The starting design was an 85-residue minibinder against MntR, a bacterial transcriptional regulator.

Target sequence: MEITPTVEDYLKTIFYLQKDGEAVSTSSLAQNLQIKDASVSAMIKKLASNNYINYCSHRGVNLTTSGRNIALNITRKHRLIEIYLNEKLNVSSDKVHTEAEKLEHYVSEDIMKNIEKILGEREFGIHGEKIPALNTN

Starting binder sequence: SLDDMTPEEVLESVEEGVEDYEEKLDELDAEGGTAAERAAVIFHLKVNLDFLDQYFENTEVTEEQEARRLEIRAQILALIERAAQ

This is the structural model for those sequences.
């Protein structure tokens, strides 16, 4: 399946909603994504069939290793883009989240490498969140 | 890191990026790209501009390399202006 911005948003949102590995309910996911439960159910079936989530009809969903890796990568992009916008483009700290959300799905890995070279090593984002490490093999 | 690259490598990398983003803008203009896709192109161009400027700030270059740098820089600025339309 193609990894679209919508797929990335689902996986990132599931990642944010998990607590100690607990399953994320479909209604909580629908509420956080601001879409209908039926749309969530359809996408969850597609994500499960592609091995990005484990679907449990009574308990909700959990990320597989593959799904988690996608969620961590987009989270890393988001947080590095926020720093770049704030420090290099003078976007205020209260606006960087919204601007990074618009960009994160469309920024290539090559440009992310250049951002990392410009910024140098960073452990924490603008709001103190830990920046996930890059996935290797 | 920037320290691991030669002036030629940086110029070549940015030149390739400019070609890629010009091609992308041609596609978006022809097909009616979204505001988000256009914003992403502008963002990519600004990162390349900053990359170019940061590397060459304290780097010794030949006259030929400086001419290439200024030409690439002008191309990036023109593409940013075009993408914003």
């Amino acid at each position: 399946m193609e990894i679209t911005p919508t797929v990335e948003d689902y996986l990132k949102t599931i990642f944010y909603l998990q607590k100690d590995g607990e399953a994320v309910s479909t209604s909580s996911l629908a509420q956080n994504l601001q879409i209908k439960d039926a749309s969530v159910s359809a996408m969850i079936k597609k994500l499960a069939s592609n091995n990005y989530i484990n679907y449990c009809s009574h308990r909700g969903v959990n990320l597989t290793t593959s799904g988690r890796n996608i969620a961590l990568n987009i989270t890393r992009k988001h947080r590095l883009i926020e720093i770049y916008l704030n420090e290099k483009l003078n976007v205020s700290s209260d606006k960087v989240h919204t601007e990074a959300e618009k960009l994160e799905h469309y920024v290539s890995e090559d440009i992310m490498k250049n951002i990392e070279k410009i910024l140098g090593e960073r452990e924490f984002g603008i709001h103190g969140e830990k920046i996930p490490a890059l996935n290797t093999n | 890191s920037l320290d691991d690259m030669t002036p030629e490598e940086v110029l070549e990398s940015v030149e390739e990026g400019v070609e890629d983003y010009e091609e992308k803008l041609d596609e978006l203009d022809a097909e009616g790209g979204t505001a988000a896709e256009r914003a992403a192109v502008i963002f990519h161009l600004k990162v390349n501009l900053d990359f170019l400027d940061q590397y060459f700030e304290n780097t010794e270059v030949t006259e030929e390399q400086e001419a290439r740098r200024l030409e690439i820089r002008a191309q990036i600025l023109a593409l940013i202006e075009r993408a914003a339309q």

All structures and binding effects here were computed, so they are plausible estimates and not measurements.

The binder sat on MntR mainly through its second helix. Its Phe43 and Val47 covered a hydrophobic patch around target Tyr84 and Ile115. On one side, binder Ala36, Ala40 and His44 met the target loop from Tyr106 to Ser108. On the other, binder Asp50, Phe51 and Gln54 lay along the target helix bearing Asn114 and Ile118. Each step made one substitution in the template, meaning the best design so far.

## Step 1: T59N

Binder Thr59 lay in a loop, without lasting target contact. Predicted affinity after T59N stood above that of the starting design, and the variant became the template. Asn59 did not engage the target either, although binder Phe51 now reached target Lys117. Any benefit was probably indirect.

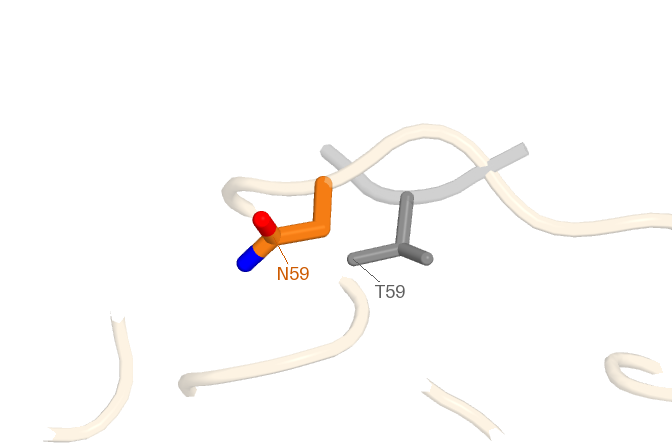
T59N, with the old side chain gray and the new one orange; target residues, blue in close-ups, are too distant to appear here. Here and below, any dashes link polar atoms that lie close in one sampled model; a bond that most other predictions lack is treated as absent in the text.

## Step 2: S1W

Ser1, at the binder's N-terminus, had no regular partner on the target. S1W was a predicted setback and was dropped. The tryptophan rested against target Lys117, an added contact that did not explain the decline.

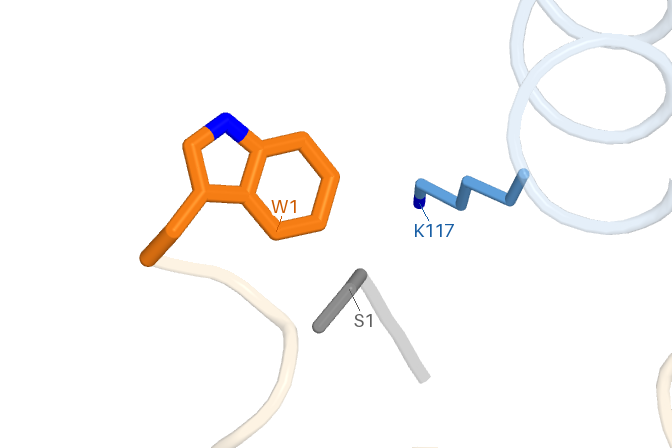
S1W beside target Lys117, with the old binder laid onto the new pose.

## Step 3: N48L

Asn48, on the binder's second helix, hydrogen-bonded to target Asn114. The computed consequence of N48L for complex formation was a large loss. No reliable binding arrangement emerged. Leucine is similar in size but lacks the amide, suggesting that the hydrogen bond mattered.

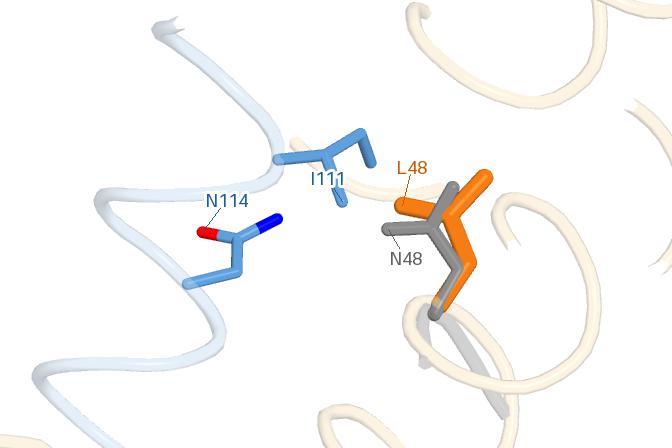
N48L with target Ile111 and Asn114.

## Step 4: F43L

Binder Phe43 nestled among target Ile81, Tyr84, Leu85, Leu89, Leu103, Val107 and Ile115. With F43L, the binder was expected to bind about as tightly, and the template stayed unchanged. Leucine retained only the Tyr84 contact. New packing of binder Lys46 on target Leu89, and binder Val47 on target Asn114, may have compensated.

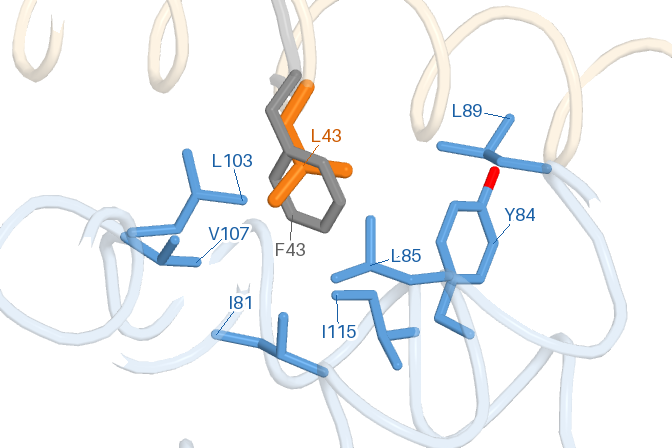
F43L among target Ile81, Tyr84, Leu85, Leu89, Leu103, Val107 and Ile115.

## Step 5: Q54Y

Gln54, late in the binder's second helix, leaned on target Ile118. The Q54Y variant was predicted to bind less tightly than the template. Its placement became uncertain, perhaps because a rigid ring fitted poorly at this edge of the interface.

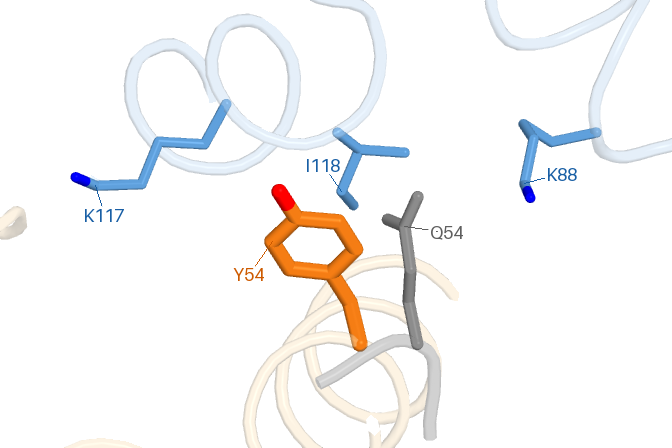
Q54Y with target Lys88, Lys117 and Ile118.

## Step 6: F43Q

Binder Phe43 occupied the hydrophobic patch around target Tyr84. Modelled affinity after F43Q stood roughly level with that of the template, which was retained. The binder sat differently, however, with Gln43 hydrogen-bonding to target Thr4 and touching target Thr6 and Met43. The tie therefore gave no evidence that the original patch accepted a polar residue.

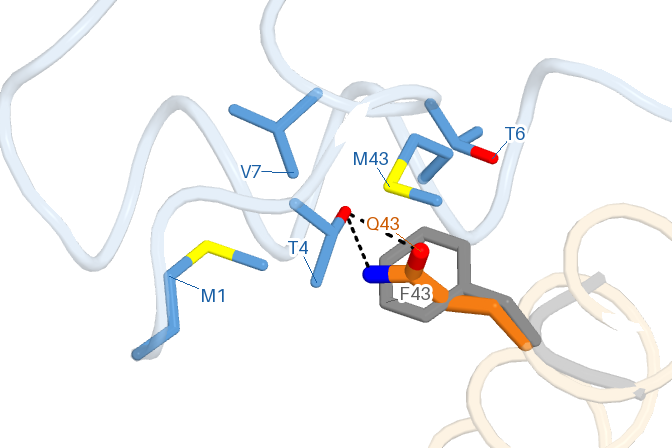
F43Q near target Thr4, Thr6 and Met43, with the old binder laid onto the new pose.

## Step 7: K46S

Lys46, on the binder's second helix, only grazed target Tyr84 and Leu89. K46S amounted to a setback in predicted binding. Serine still brushed Tyr84, but neither it nor binder Phe43 reached target Leu89. Lysine's long aliphatic stem may have helped close that side of the patch.

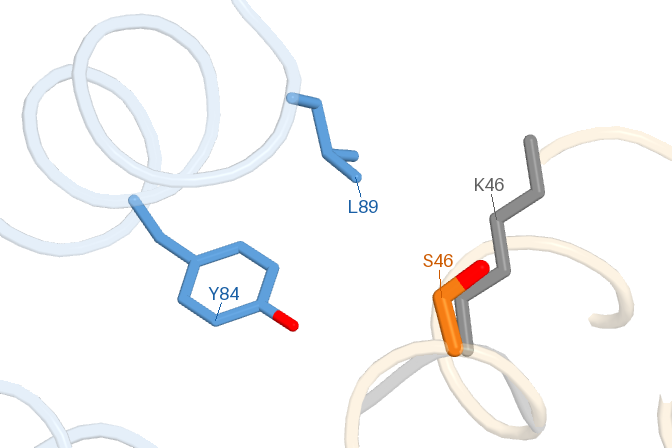
K46S with target Tyr84 and Leu89.

## Step 8: H44Y

Binder His44 lay against target Val107 and Ile111 and hydrogen-bonded to the backbone of Ser108. For complex formation, H44Y meant a predicted loss. The variant could not be placed with confidence. Tyrosine was probably too long to keep the bond to the target loop.

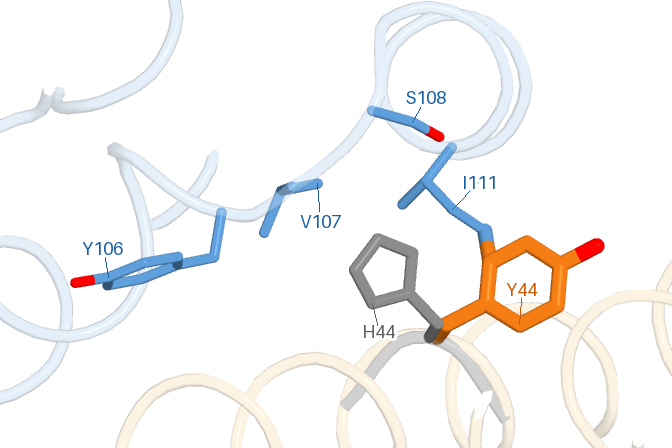
H44Y with target Tyr106, Val107, Ser108 and Ile111.

## Step 9: V47W

Binder Val47 sat mid-interface against target Tyr84, Ile111 and Ile115. With V47W, the binder was expected to bind far less tightly. No dependable complex was found, suggesting that the indole overfilled a space suited to valine.

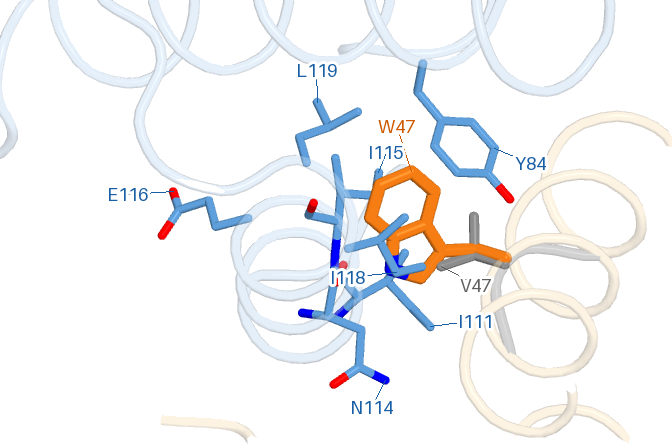
V47W laid onto the earlier pose, near target Tyr84, Ile111 and Ile115.

## Step 10: F51Y

Phe51, on the binder's second helix, touched target Asn114, Lys117 and Ile118. The F51Y variant was predicted to bind far more tightly and became the template. Tyrosine kept those contacts, while binder Asp3 gained a salt bridge to target Lys117 and binder Lys46 settled against target Leu89. The hydroxyl probably suited this partly polar surface while the ring preserved the packing.

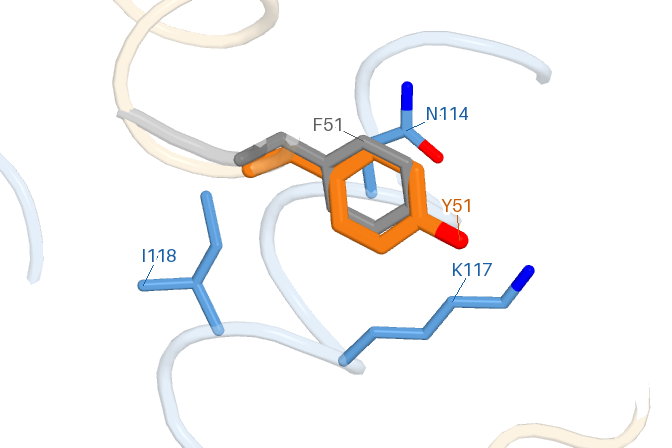
F51Y with target Asn114, Lys117 and Ile118.

## Step 11: N48Y

Binder Asn48 still hydrogen-bonded to target Asn114. Computed affinity after N48Y fell far below that of the template. Tyrosine traded that bond for contact with target Ile111. Binder Val47 also lost target Asn114, and binder Gln54 lost a hydrogen bond to the target's Ile118 backbone. As with leucine, hydrophobic surface seemed a poor replacement for the small amide.

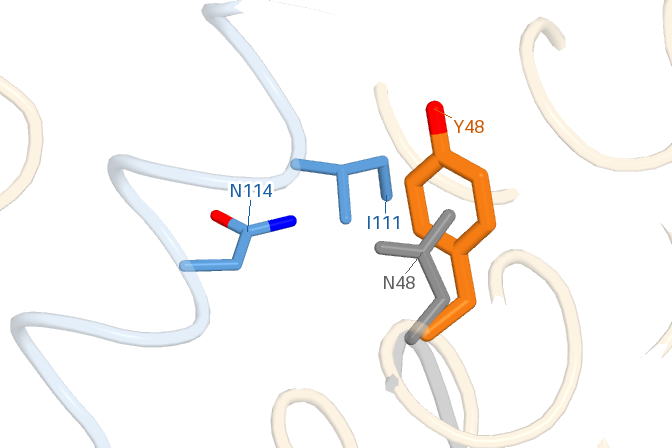
N48Y with target Ile111 and Asn114.

## Step 12: Y51D

Binder Tyr51 spanned target Asn114, Lys117 and Ile118. Y51D was a large predicted setback, leaving no well-defined complex. Any attraction between aspartate and the lysine apparently could not replace the ring's packing.

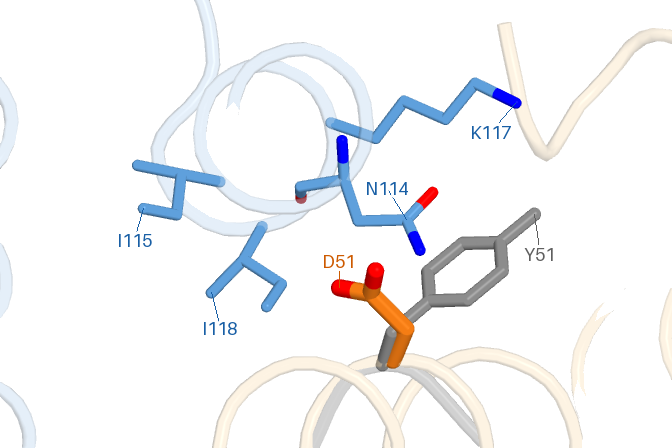
Y51D laid onto the earlier pose, near target Asn114, Lys117 and Ile118.

## Step 13: A40N

Ala40, early in the binder's second helix, lightly touched target Leu103 and Tyr106. The modelled effect of A40N on complex formation was a large loss. The binder's position became unreliable, possibly because an amide was pressed against nonpolar side chains without a hydrogen-bond partner.

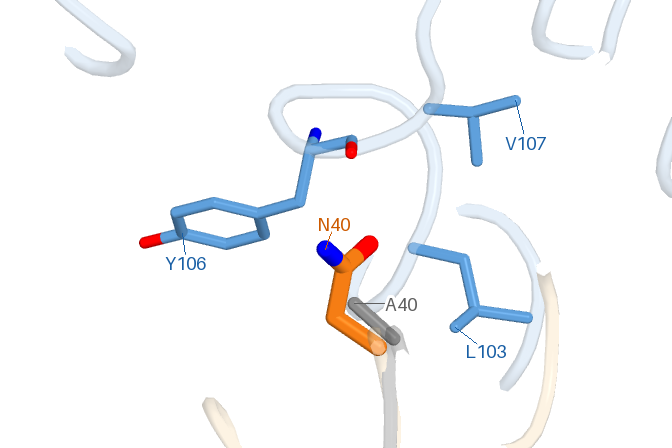
A40N laid onto the earlier pose, near target Leu103, Tyr106 and Val107.

## Step 14: H44Q

In this template, binder His44 hydrogen-bonded to the target backbone at Tyr106 and Ser108 and touched Val107 and Ile111. With H44Q, tighter binding was expected, and the substitution was carried forward. Glutamine kept all these interactions, and binder Glu37 and Ala40 gained packing against target Tyr106. Binder Lys46 and Gln54 drew back from target Leu89 and Ile118, respectively. The flexible amide may have let the helix sit closer to the loop.

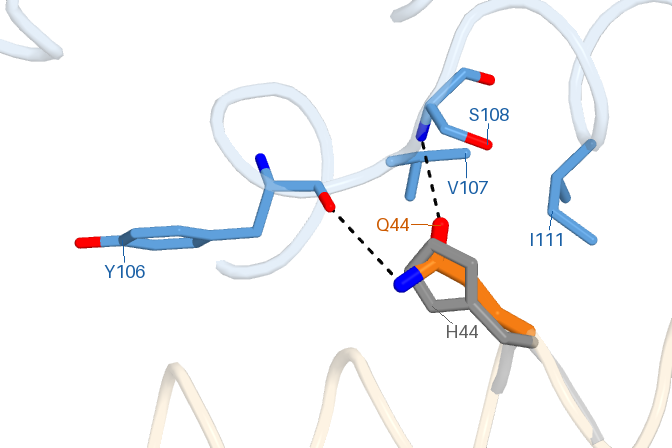
H44Q with target Tyr106, Val107, Ser108 and Ile111.

## Step 15: F43D

Binder Phe43 remained in the hydrophobic patch that included target Leu85, Leu103 and Ile115. The F43D variant was predicted to bind far less tightly than the template. It found no convincing placement, probably because burying a carboxylate among nonpolar side chains is costly.

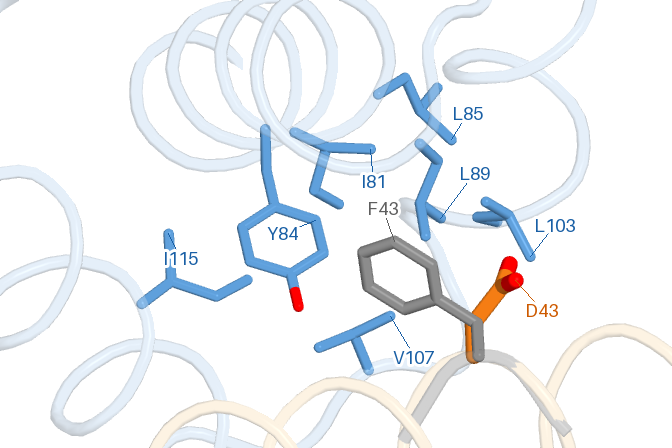
F43D laid onto the earlier pose, near target Tyr84, Leu85, Leu103 and Ile115.

## Step 16: V47W

V47W was repeated with Tyr51 and Gln44 in the binder, where Val47 touched target Tyr84, Ile111, Asn114 and Ile115. Predicted affinity stood far below that of the template. The complex was again poorly defined, so the intervening substitutions had apparently made no room for tryptophan.

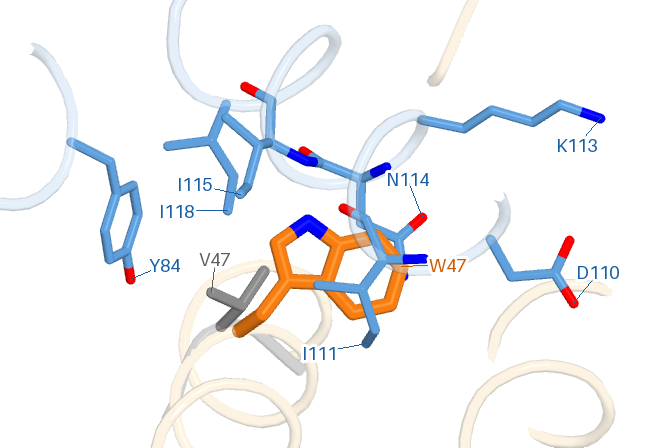
V47W laid onto the earlier pose, near target Tyr84, Ile111, Asn114 and Ile115.

## Step 17: A40L

Binder Ala40 now rested on target Tyr106. A40L was roughly neutral in the prediction and was not kept. Leucine added target Val107, and binder Gln54 regained target Ile118. However, binder Glu37 and Gln44 lost their links to target Tyr106, and binder Phe43 lost target Ile81. These changes plausibly cancelled out.

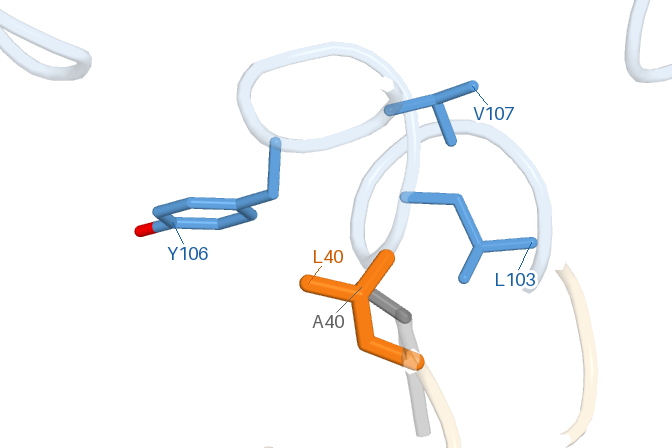
A40L with target Leu103, Tyr106 and Val107.

## Step 18: V47M

Binder Val47 was surrounded by target Tyr84, Ile111, Asn114 and Ile115. V47M brought a large computed loss in complex formation, with no trustworthy pose. Even a flexible hydrophobic side chain seemed too long here.

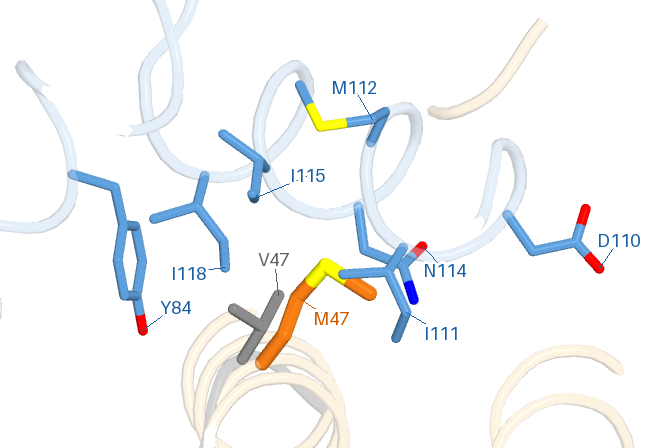
V47M laid onto the earlier pose, near target Tyr84, Ile111, Asn114 and Ile115.

## Step 19: Q54M

Binder Gln54 now only skimmed target Lys88, Lys117 and Ile118. With Q54M, the binder was expected to bind about as tightly, so the template was kept. Methionine lay against target Ile118, and binder Asp50 gained a salt bridge to target Lys88. These peripheral contacts apparently added little.

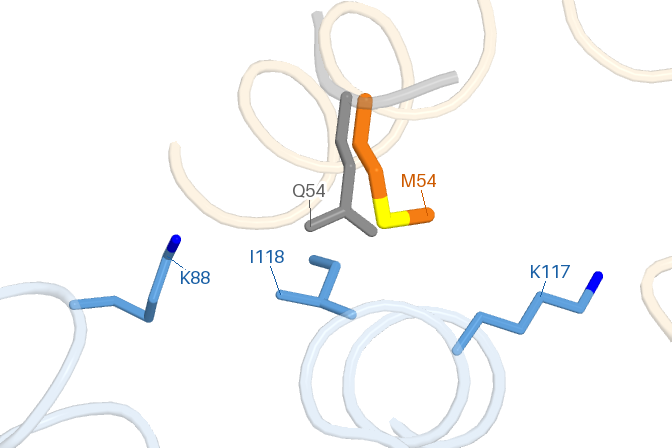
Q54M with target Lys88, Lys117 and Ile118.

## The final design

The best design carried T59N, F51Y and H44Q. It was predicted to bind far better than the start, through a confidently modelled interface.

Final binder sequence: SLDDMTPEEVLESVEEGVEDYEEKLDELDAEGGTAAERAAVIFQLKVNLDYLDQYFENNEVTEEQEARRLEIRAQILALIERAAQ

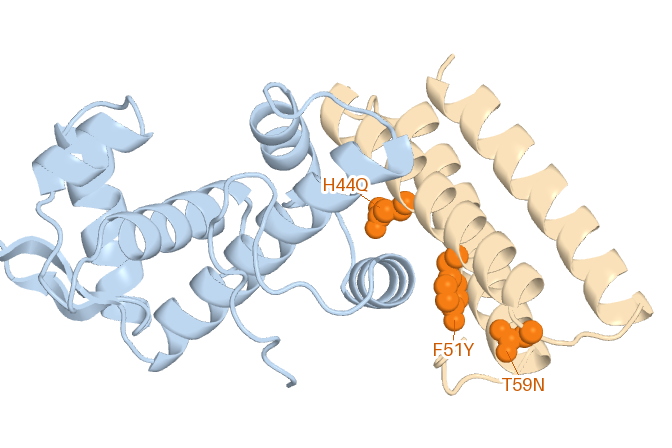
The final complex, with the target pale blue, the binder pale orange and the side chains changed by T59N, F51Y and H44Q as orange spheres.

The predictions favored a binder helix with a hydrophobic center and well-placed polar groups beside it. Position 47 needed compact valine against target Tyr84, Ile111 and Ile115. Position 43 suited a hydrophobic side chain, with leucine doing about as well as phenylalanine.

Around that center, they favored glutamine at binder position 44, bonded to the target loop's backbone, and asparagine at 48, bonded to target Asn114. Tyrosine at 51 gave the largest predicted gain, and in the final model it both packed against target Lys117 and hydrogen-bonded to it. Binder Asp3, Tyr21, Glu37 and Asp50 also made contacts but were never varied.

Toward the binder's edges, the predictions accepted alanine or leucine at 40 and glutamine or methionine at 54. They disfavored larger side chains at 47, aspartate at 43 or 51, loss of the amide at 48, asparagine at 40, tyrosine at 44 or 54, serine at 46 and tryptophan at the N-terminus.